A binder for this site on a YcgJ family protein from Serratia has to cover greasy side chains, exposed backbone and scattered charges all at once. The surface is mostly helical, with adjoining loops, and any polar group buried there needs a partner to replace the water it loses. The binder is a nanobody, numbered sequentially like the target. All structures and binding effects described here come from computational prediction, and none is a laboratory measurement.

Target sequence: MSTRQWISRAGWRRGCLFFCVALGVTGAAAAANETALFFPDETPHVVCDATAGFCADAQGISFGLTALYLGAPAQDALLSRLAQAPMGALKRFTLSNGALCDSRLSACFTDASAQQRDVTLTRRLFGE

Starting nanobody: EVQLVESGGGLVQAGGSLRLSCVASGIILGNHATAWYRQPPGNERDWVATIFETKAVYADSVKGRFTVSRDNAKNTLYLQMNSLEPEDTATYYCWDMQKEIWGQGTLVTVSS

At the start, the binder's Ala33 in CDR1 meets target Phe63. In CDR2, Phe52 lies against target Phe63, Gln75 and Leu79, and Lys55 pairs with target Asp76. Binder Trp47, Thr50 and Val57 gather around target Ala83, with the first two hydrogen bonding to its backbone. In CDR3, Trp95 touches target Met87, Met97 touches target Leu82 and Leu90, Gln98 bonds through its backbone to target Lys91, and Glu100 pairs with target Arg104. Each trial modifies the working design, the best so far.

Trial 1 makes the CDR2 swap E53G, and predicted affinity rises. The glutamate only grazes target Gln75, and the glycine has no lasting contact, while binder Trp95 loses touch with target Met87. The contacts do not explain the gain, though shedding an unpaired charge or freeing the loop's backbone could contribute. Gly53 enters the working design.

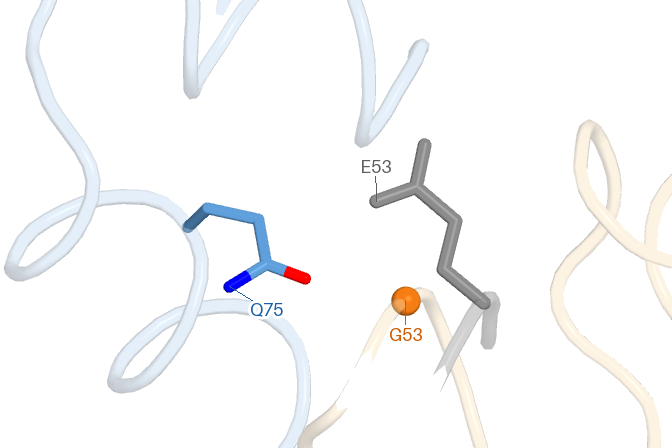
E53G beside target Gln75, with the old side chain gray, the new one orange and target residues blue. These views use one predicted model apiece and draw its polar contacts as dashes; only those that persist from model to model count as bonds in the text.

Trial 2, F52W/Q98D, is predicted to be severely damaging. Tryptophan keeps the contacts with target Phe63, Gln75 and Leu79 and adds a hydrogen bond to Gln75, but gives up Gly64. Asp98 merely brushes target Leu90, and the backbone bond to Lys91 disappears. Binder Trp95 and Trp102 both reach target Met87, without rescuing the design. Either the larger ring or a charge beside a leucine could be responsible.

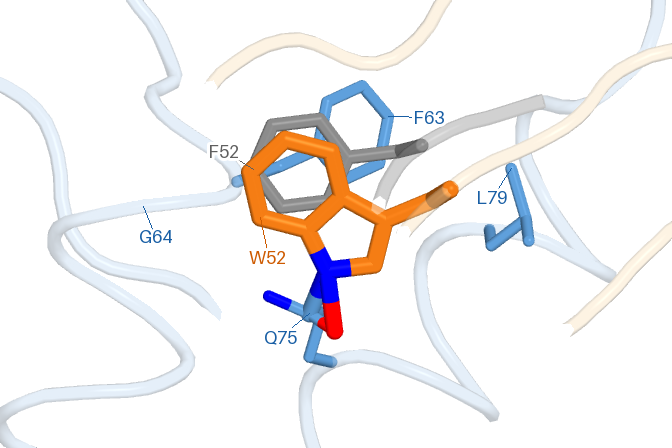
F52W with target Phe63, Gly64, Gln75 and Leu79.

With F52L/K55T in trial 3, the design ranks lower. Leucine also reaches target Phe63, Gln75 and Leu79 but misses Gly64, while Thr55 offers target Asp76 a hydrogen bond in place of a positive charge. In CDR3, Met97 shifts from target Leu82 to Ala83, and Gln98 loses its backbone bond. The missing ring and the missing charge are both plausible costs.

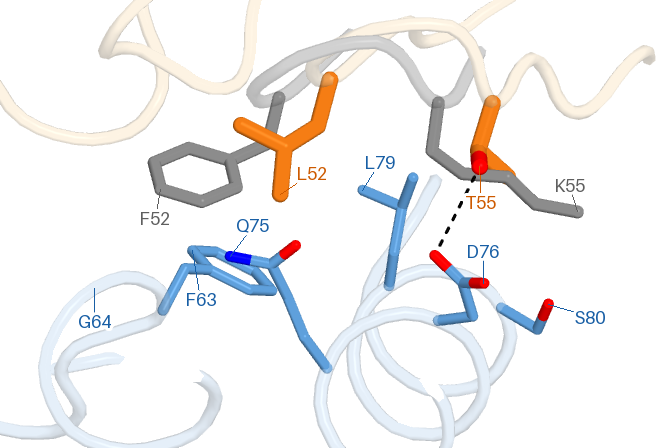
F52L/K55T among target Phe63, Gly64, Gln75, Asp76, Leu79 and Ser80.

Trial 4 brings Q98N/E100A, and predicted affinity falls steeply. Alanine still touches target Met87 but loses the glutamate's salt bridge to Arg104 and its hydrogen bond to the Gly88 backbone. Asn98 sits only loosely near target Leu90 and Lys91, and binder Met97 leaves target Leu82. Removing a carboxylate with such well-matched partners looks costly, although the swaps are not separated here.

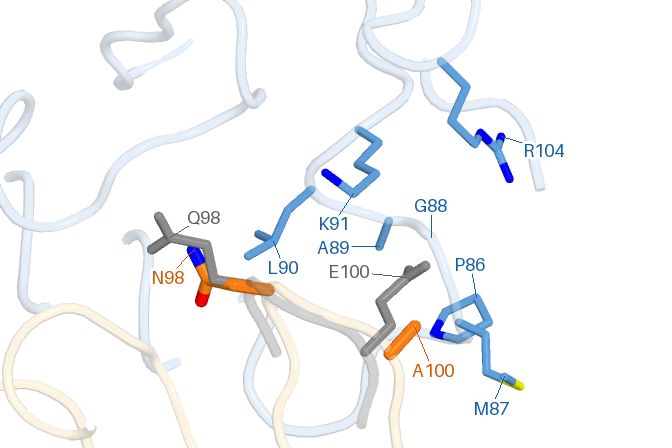
Q98N/E100A beside the target stretch from Pro86 to Lys91, and Arg104.

In trial 5, F52Y/Q98N is predicted to stabilize the complex. Tyrosine keeps the ring against target Phe63, Gln75 and Leu79 and hydrogen bonds to the Gly64 backbone, presumably through its hydroxyl. Asn98 now rests on target Leu90 and retains the backbone bond to Lys91. Binder Trp95 regains target Met87 as Met97 loses Leu82. Both swaps are carried forward, with the credit shared. Since Asn98 can belong to an improved design, E100A becomes the likelier cause of the loss in trial 4.

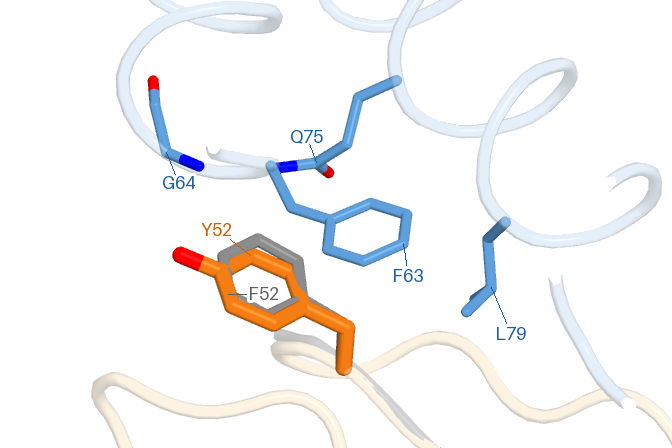
F52Y with target Phe63, Gly64, Gln75 and Leu79.

N98R/E100M, in trial 6, ranks far lower. The long arginine leaves target Leu90 to form a salt bridge with Asp57, touch Gln59 and bond to the Ile61 backbone. Met100 lies against target Gly88 and Arg104 but cannot reproduce the glutamate's polar bonds. The new contacts may simply be worth less than those they replace.

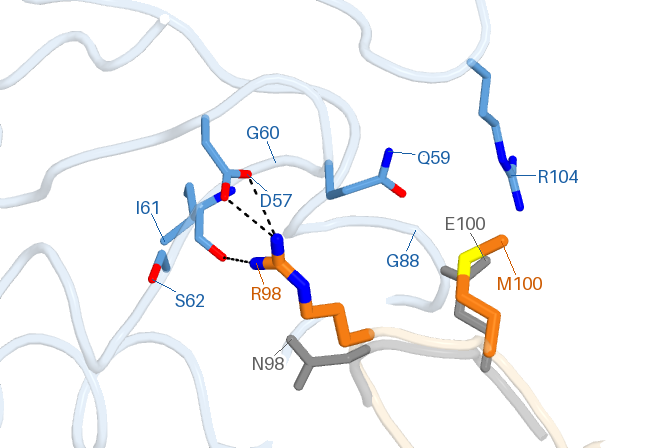
N98R/E100M with target Asp57, Gln59, Gly60, Ile61, Ser62, Gly88 and Arg104.

Trial 7 preserves both charges with K55R/E100D, yet is predicted to destabilize the complex strongly. Arg55 keeps the salt bridge to target Asp76 but loses the lysine's contact with Leu79. Asp100 still meets target Met87 and the Gly88 backbone, but no longer pairs with Arg104, probably because it is one methylene shorter. Binder Asn98 also loses its backbone bond to target Lys91.

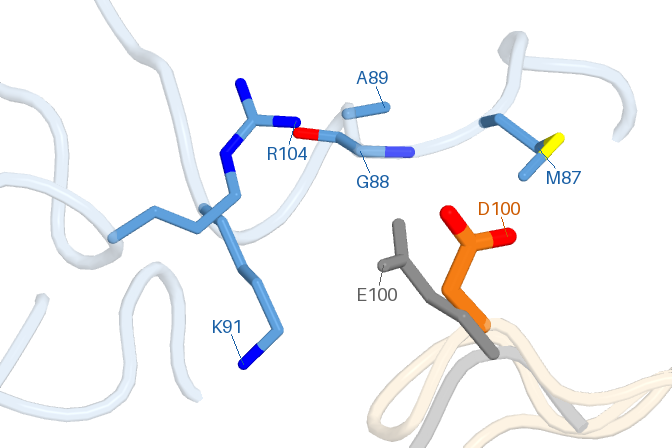
E100D with target Met87, Gly88, Ala89, Lys91 and Arg104.

For Y52F/E100D in trial 8, predicted affinity is lower. Phenylalanine covers the same patch as tyrosine but cannot hydrogen bond to target Gly64, and aspartate again misses target Arg104. That recurring loss suggests that reach matters as well as charge at position 100, though the hydroxyl's removal may contribute. The drop is smaller than in trial 7, hinting that Arg55 carries a cost of its own.

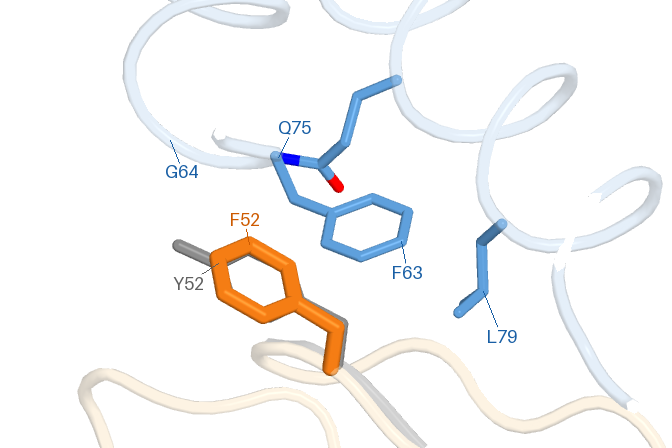
Y52F with target Phe63, Gly64, Gln75 and Leu79.

Trial 9, V57I/M97I, ranks far lower. In the working design, Val57 rests against target Leu79 and Ala83, and Met97 against Leu90. After the swaps the nanobody has no reliably predicted placement, so there are no new contacts to interpret. A larger residue at 57 or a stiffer, branched one at 97 might disturb the fit.

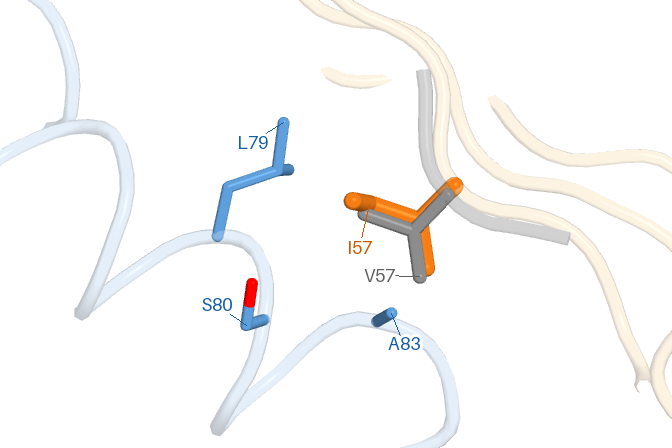
V57I with target Leu79, Ser80 and Ala83.

Predicted affinity falls sharply in trial 10, with V57I/E100F. Again the prediction cannot settle on a bound arrangement. Phenylalanine has no means of making the glutamate's bonds to target Gly88 and Arg104. Ile57 is common to both uncertain complexes, which casts suspicion on its extra bulk near the target helix, but it is never tested alone.

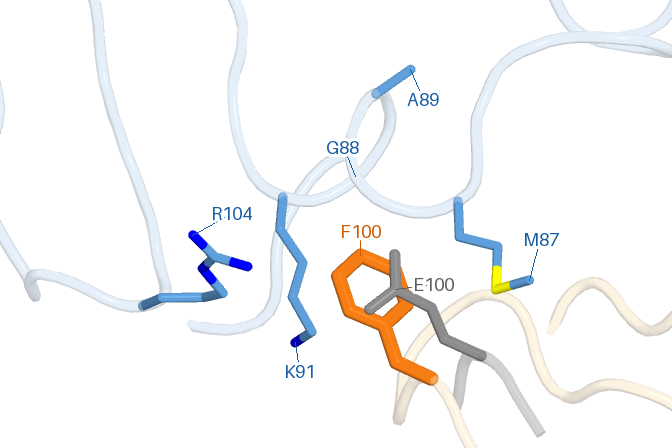
E100F with target Met87, Gly88, Ala89, Lys91 and Arg104.

The A33V/W95M pair of trial 11 is predicted to be advantageous. Valine presents more nonpolar surface than alanine to target Phe63, and a flexible methionine takes over the tryptophan's contact with target Met87. Framework residue Trp102 now reaches Met87 as well. Growing one side chain while slimming another may give a closer hydrophobic fit, though neither can be credited separately. Both join the working design.

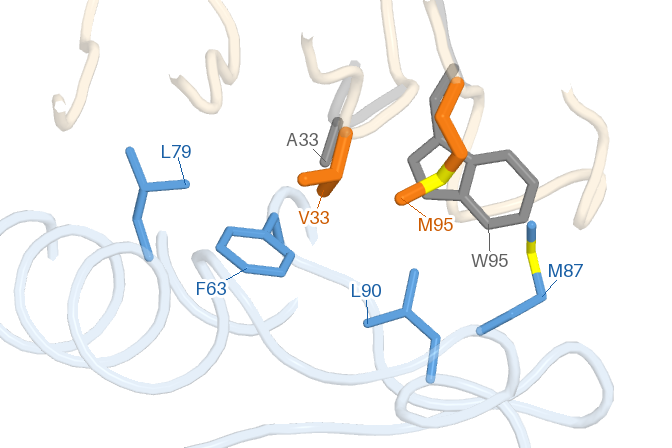
A33V/W95M with target Phe63, Leu79, Met87 and Leu90.

In trial 12, M97H is predicted to be tolerated, ranking about level with the working design. Histidine lies against target Leu90 just as methionine does, suggesting that this contact does not depend on methionine's particular chemistry. With no clear gain, Met97 stays.

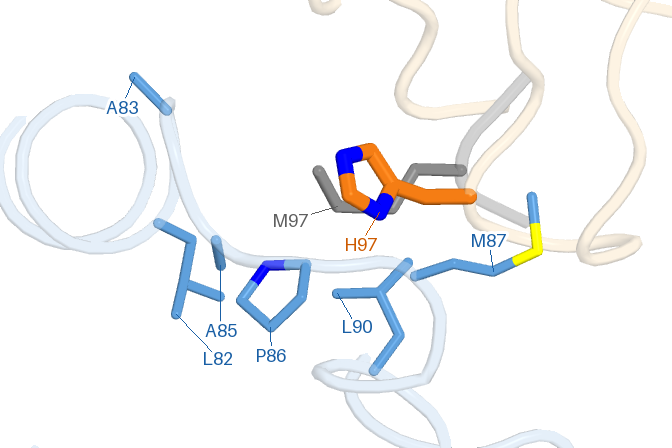
M97H with target Leu82, Ala83, Ala85, Pro86, Met87 and Leu90.

Trial 13 introduces T50A/Y52Q, and predicted affinity is much lower. Ala50 still touches target Ala83 but lacks the hydroxyl to bond to its backbone, and binder Val57 loses Ala83 too. Gln52 keeps target Phe63 and Leu79 and exchanges the Gly64 bond for one to Gln75. Losing both backbone bonds along with the aromatic ring plausibly loosens CDR2's hold.

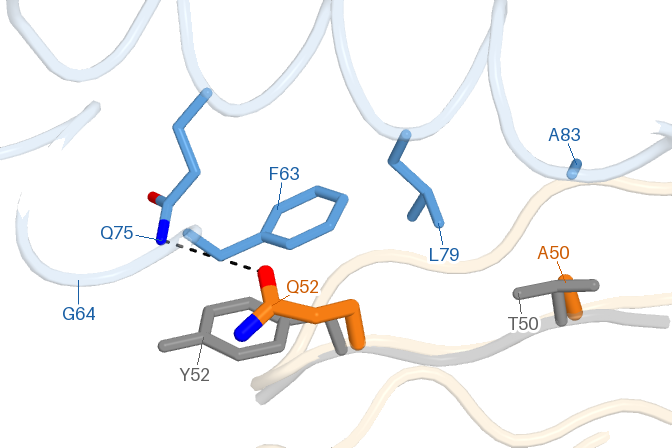
T50A/Y52Q with target Phe63, Gly64, Gln75, Leu79 and Ala83.

T50I/M97Y is predicted to be damaging in trial 14. Ile50 spreads across target Leu79, Leu82 and Ala83 but forfeits the hydrogen bond to Ala83. Tyr97 keeps target Leu90 and adds Leu82, bonding to its backbone. Meanwhile binder Trp47 loses target Gln84, and Val57 loses Ala83. As in trial 13, the decline accompanies loss of the threonine hydroxyl, which added nonpolar contact may not replace, although Tyr97 could share the blame.

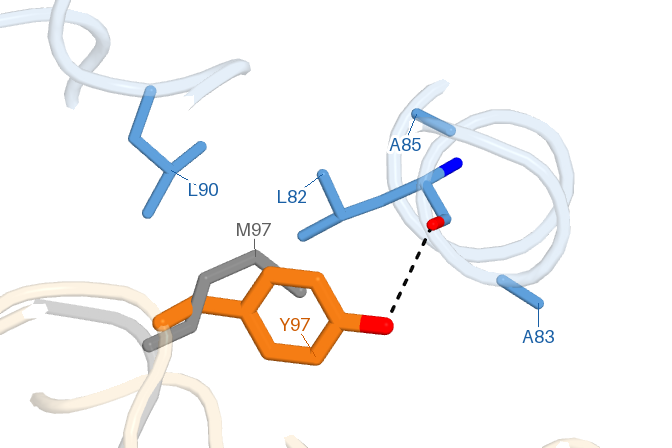
M97Y with target Leu82, Ala83, Ala85 and Leu90.

Trial 15, the single swap V33Y, is predicted to destabilize the complex markedly. Where valine touches only target Phe63, tyrosine also reaches Leu79, Leu82 and Leu90 and hydrogen bonds to the backbone of Leu79, Leu82 and Ala83. Binder Tyr52, however, loses target Leu79. A likely reading is that the ring crowds a space suited to alanine or valine and disturbs its neighbors, so richer contacts need not mean a better fit.

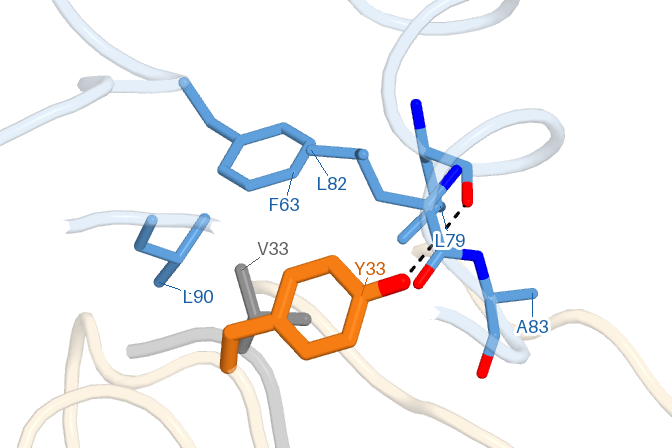
V33Y with target Phe63, Leu79, Leu82, Ala83 and Leu90.

With L29I in trial 16, predicted affinity is essentially unchanged. Neither side chain at this CDR1 position makes lasting contact with the target, so moving the branch point presumably leaves the interface alone. The working design keeps Leu29.

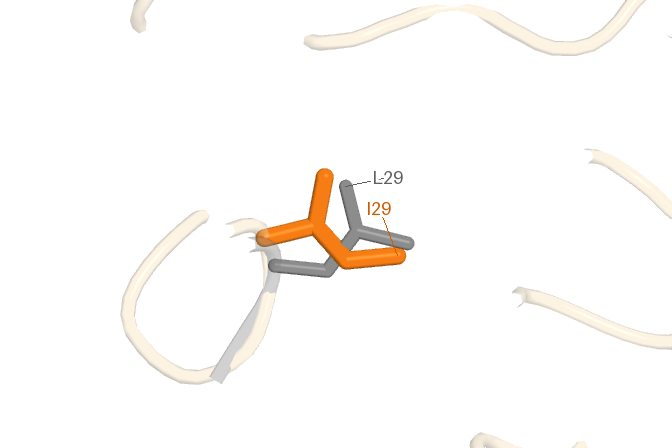
L29I, with no target residue close enough to be drawn.

The best design overall comes from trial 11 and carries A33V/F52Y/E53G/W95M/Q98N. It ranks far higher than the starting nanobody, and its interface is predicted with confidence.

Final nanobody: EVQLVESGGGLVQAGGSLRLSCVASGIILGNHVTAWYRQPPGNERDWVATIYGTKAVYADSVKGRFTVSRDNAKNTLYLQMNSLEPEDTATYYCMDMNKEIWGQGTLVTVSS

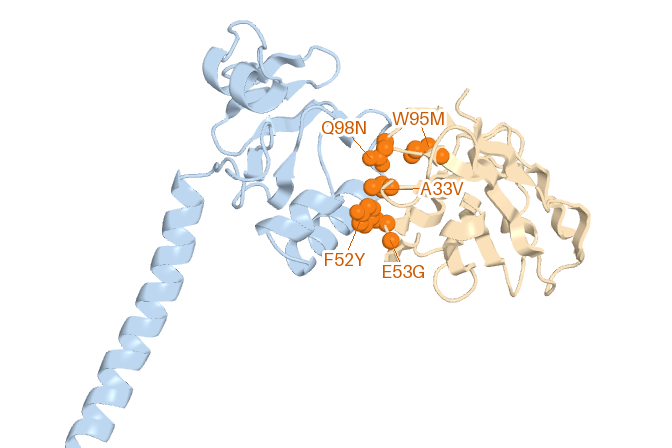
The whole final complex, with the target pale blue, the binder pale orange and side chains that differ from the start as orange spheres.

For this target, the predictions favor closely fitted nonpolar side chains interspersed with well-placed polar groups, though most of the evidence comes from paired swaps. On the helices, they favor a small hydrophobic residue such as Val33 against target Phe63, and Tyr52 to cover Phe63, Gln75 and Leu79 while bonding to Gly64. Binder Trp47 and Thr50 supply hydrogen bonds to the target Ala83 backbone, Val57 fits beside them, and Lys55 matches target Asp76. Glycine is preferred to glutamate at binder position 53.

Toward the target's loops, the favored arrangement has binder Met95 and Trp102 against target Met87, with methionine or histidine at 97 and a neutral Asn98 against target Leu90. Binder position 100 appears to need a carboxylate long enough to reach both target Gly88 and Arg104, as every design without Glu100 ranks lower. The predictions argue against a bulky ring at 33 and, less directly, against removing the hydroxyl at 50, replacing Tyr52 or Lys55, enlarging Val57 or placing a charge at 98.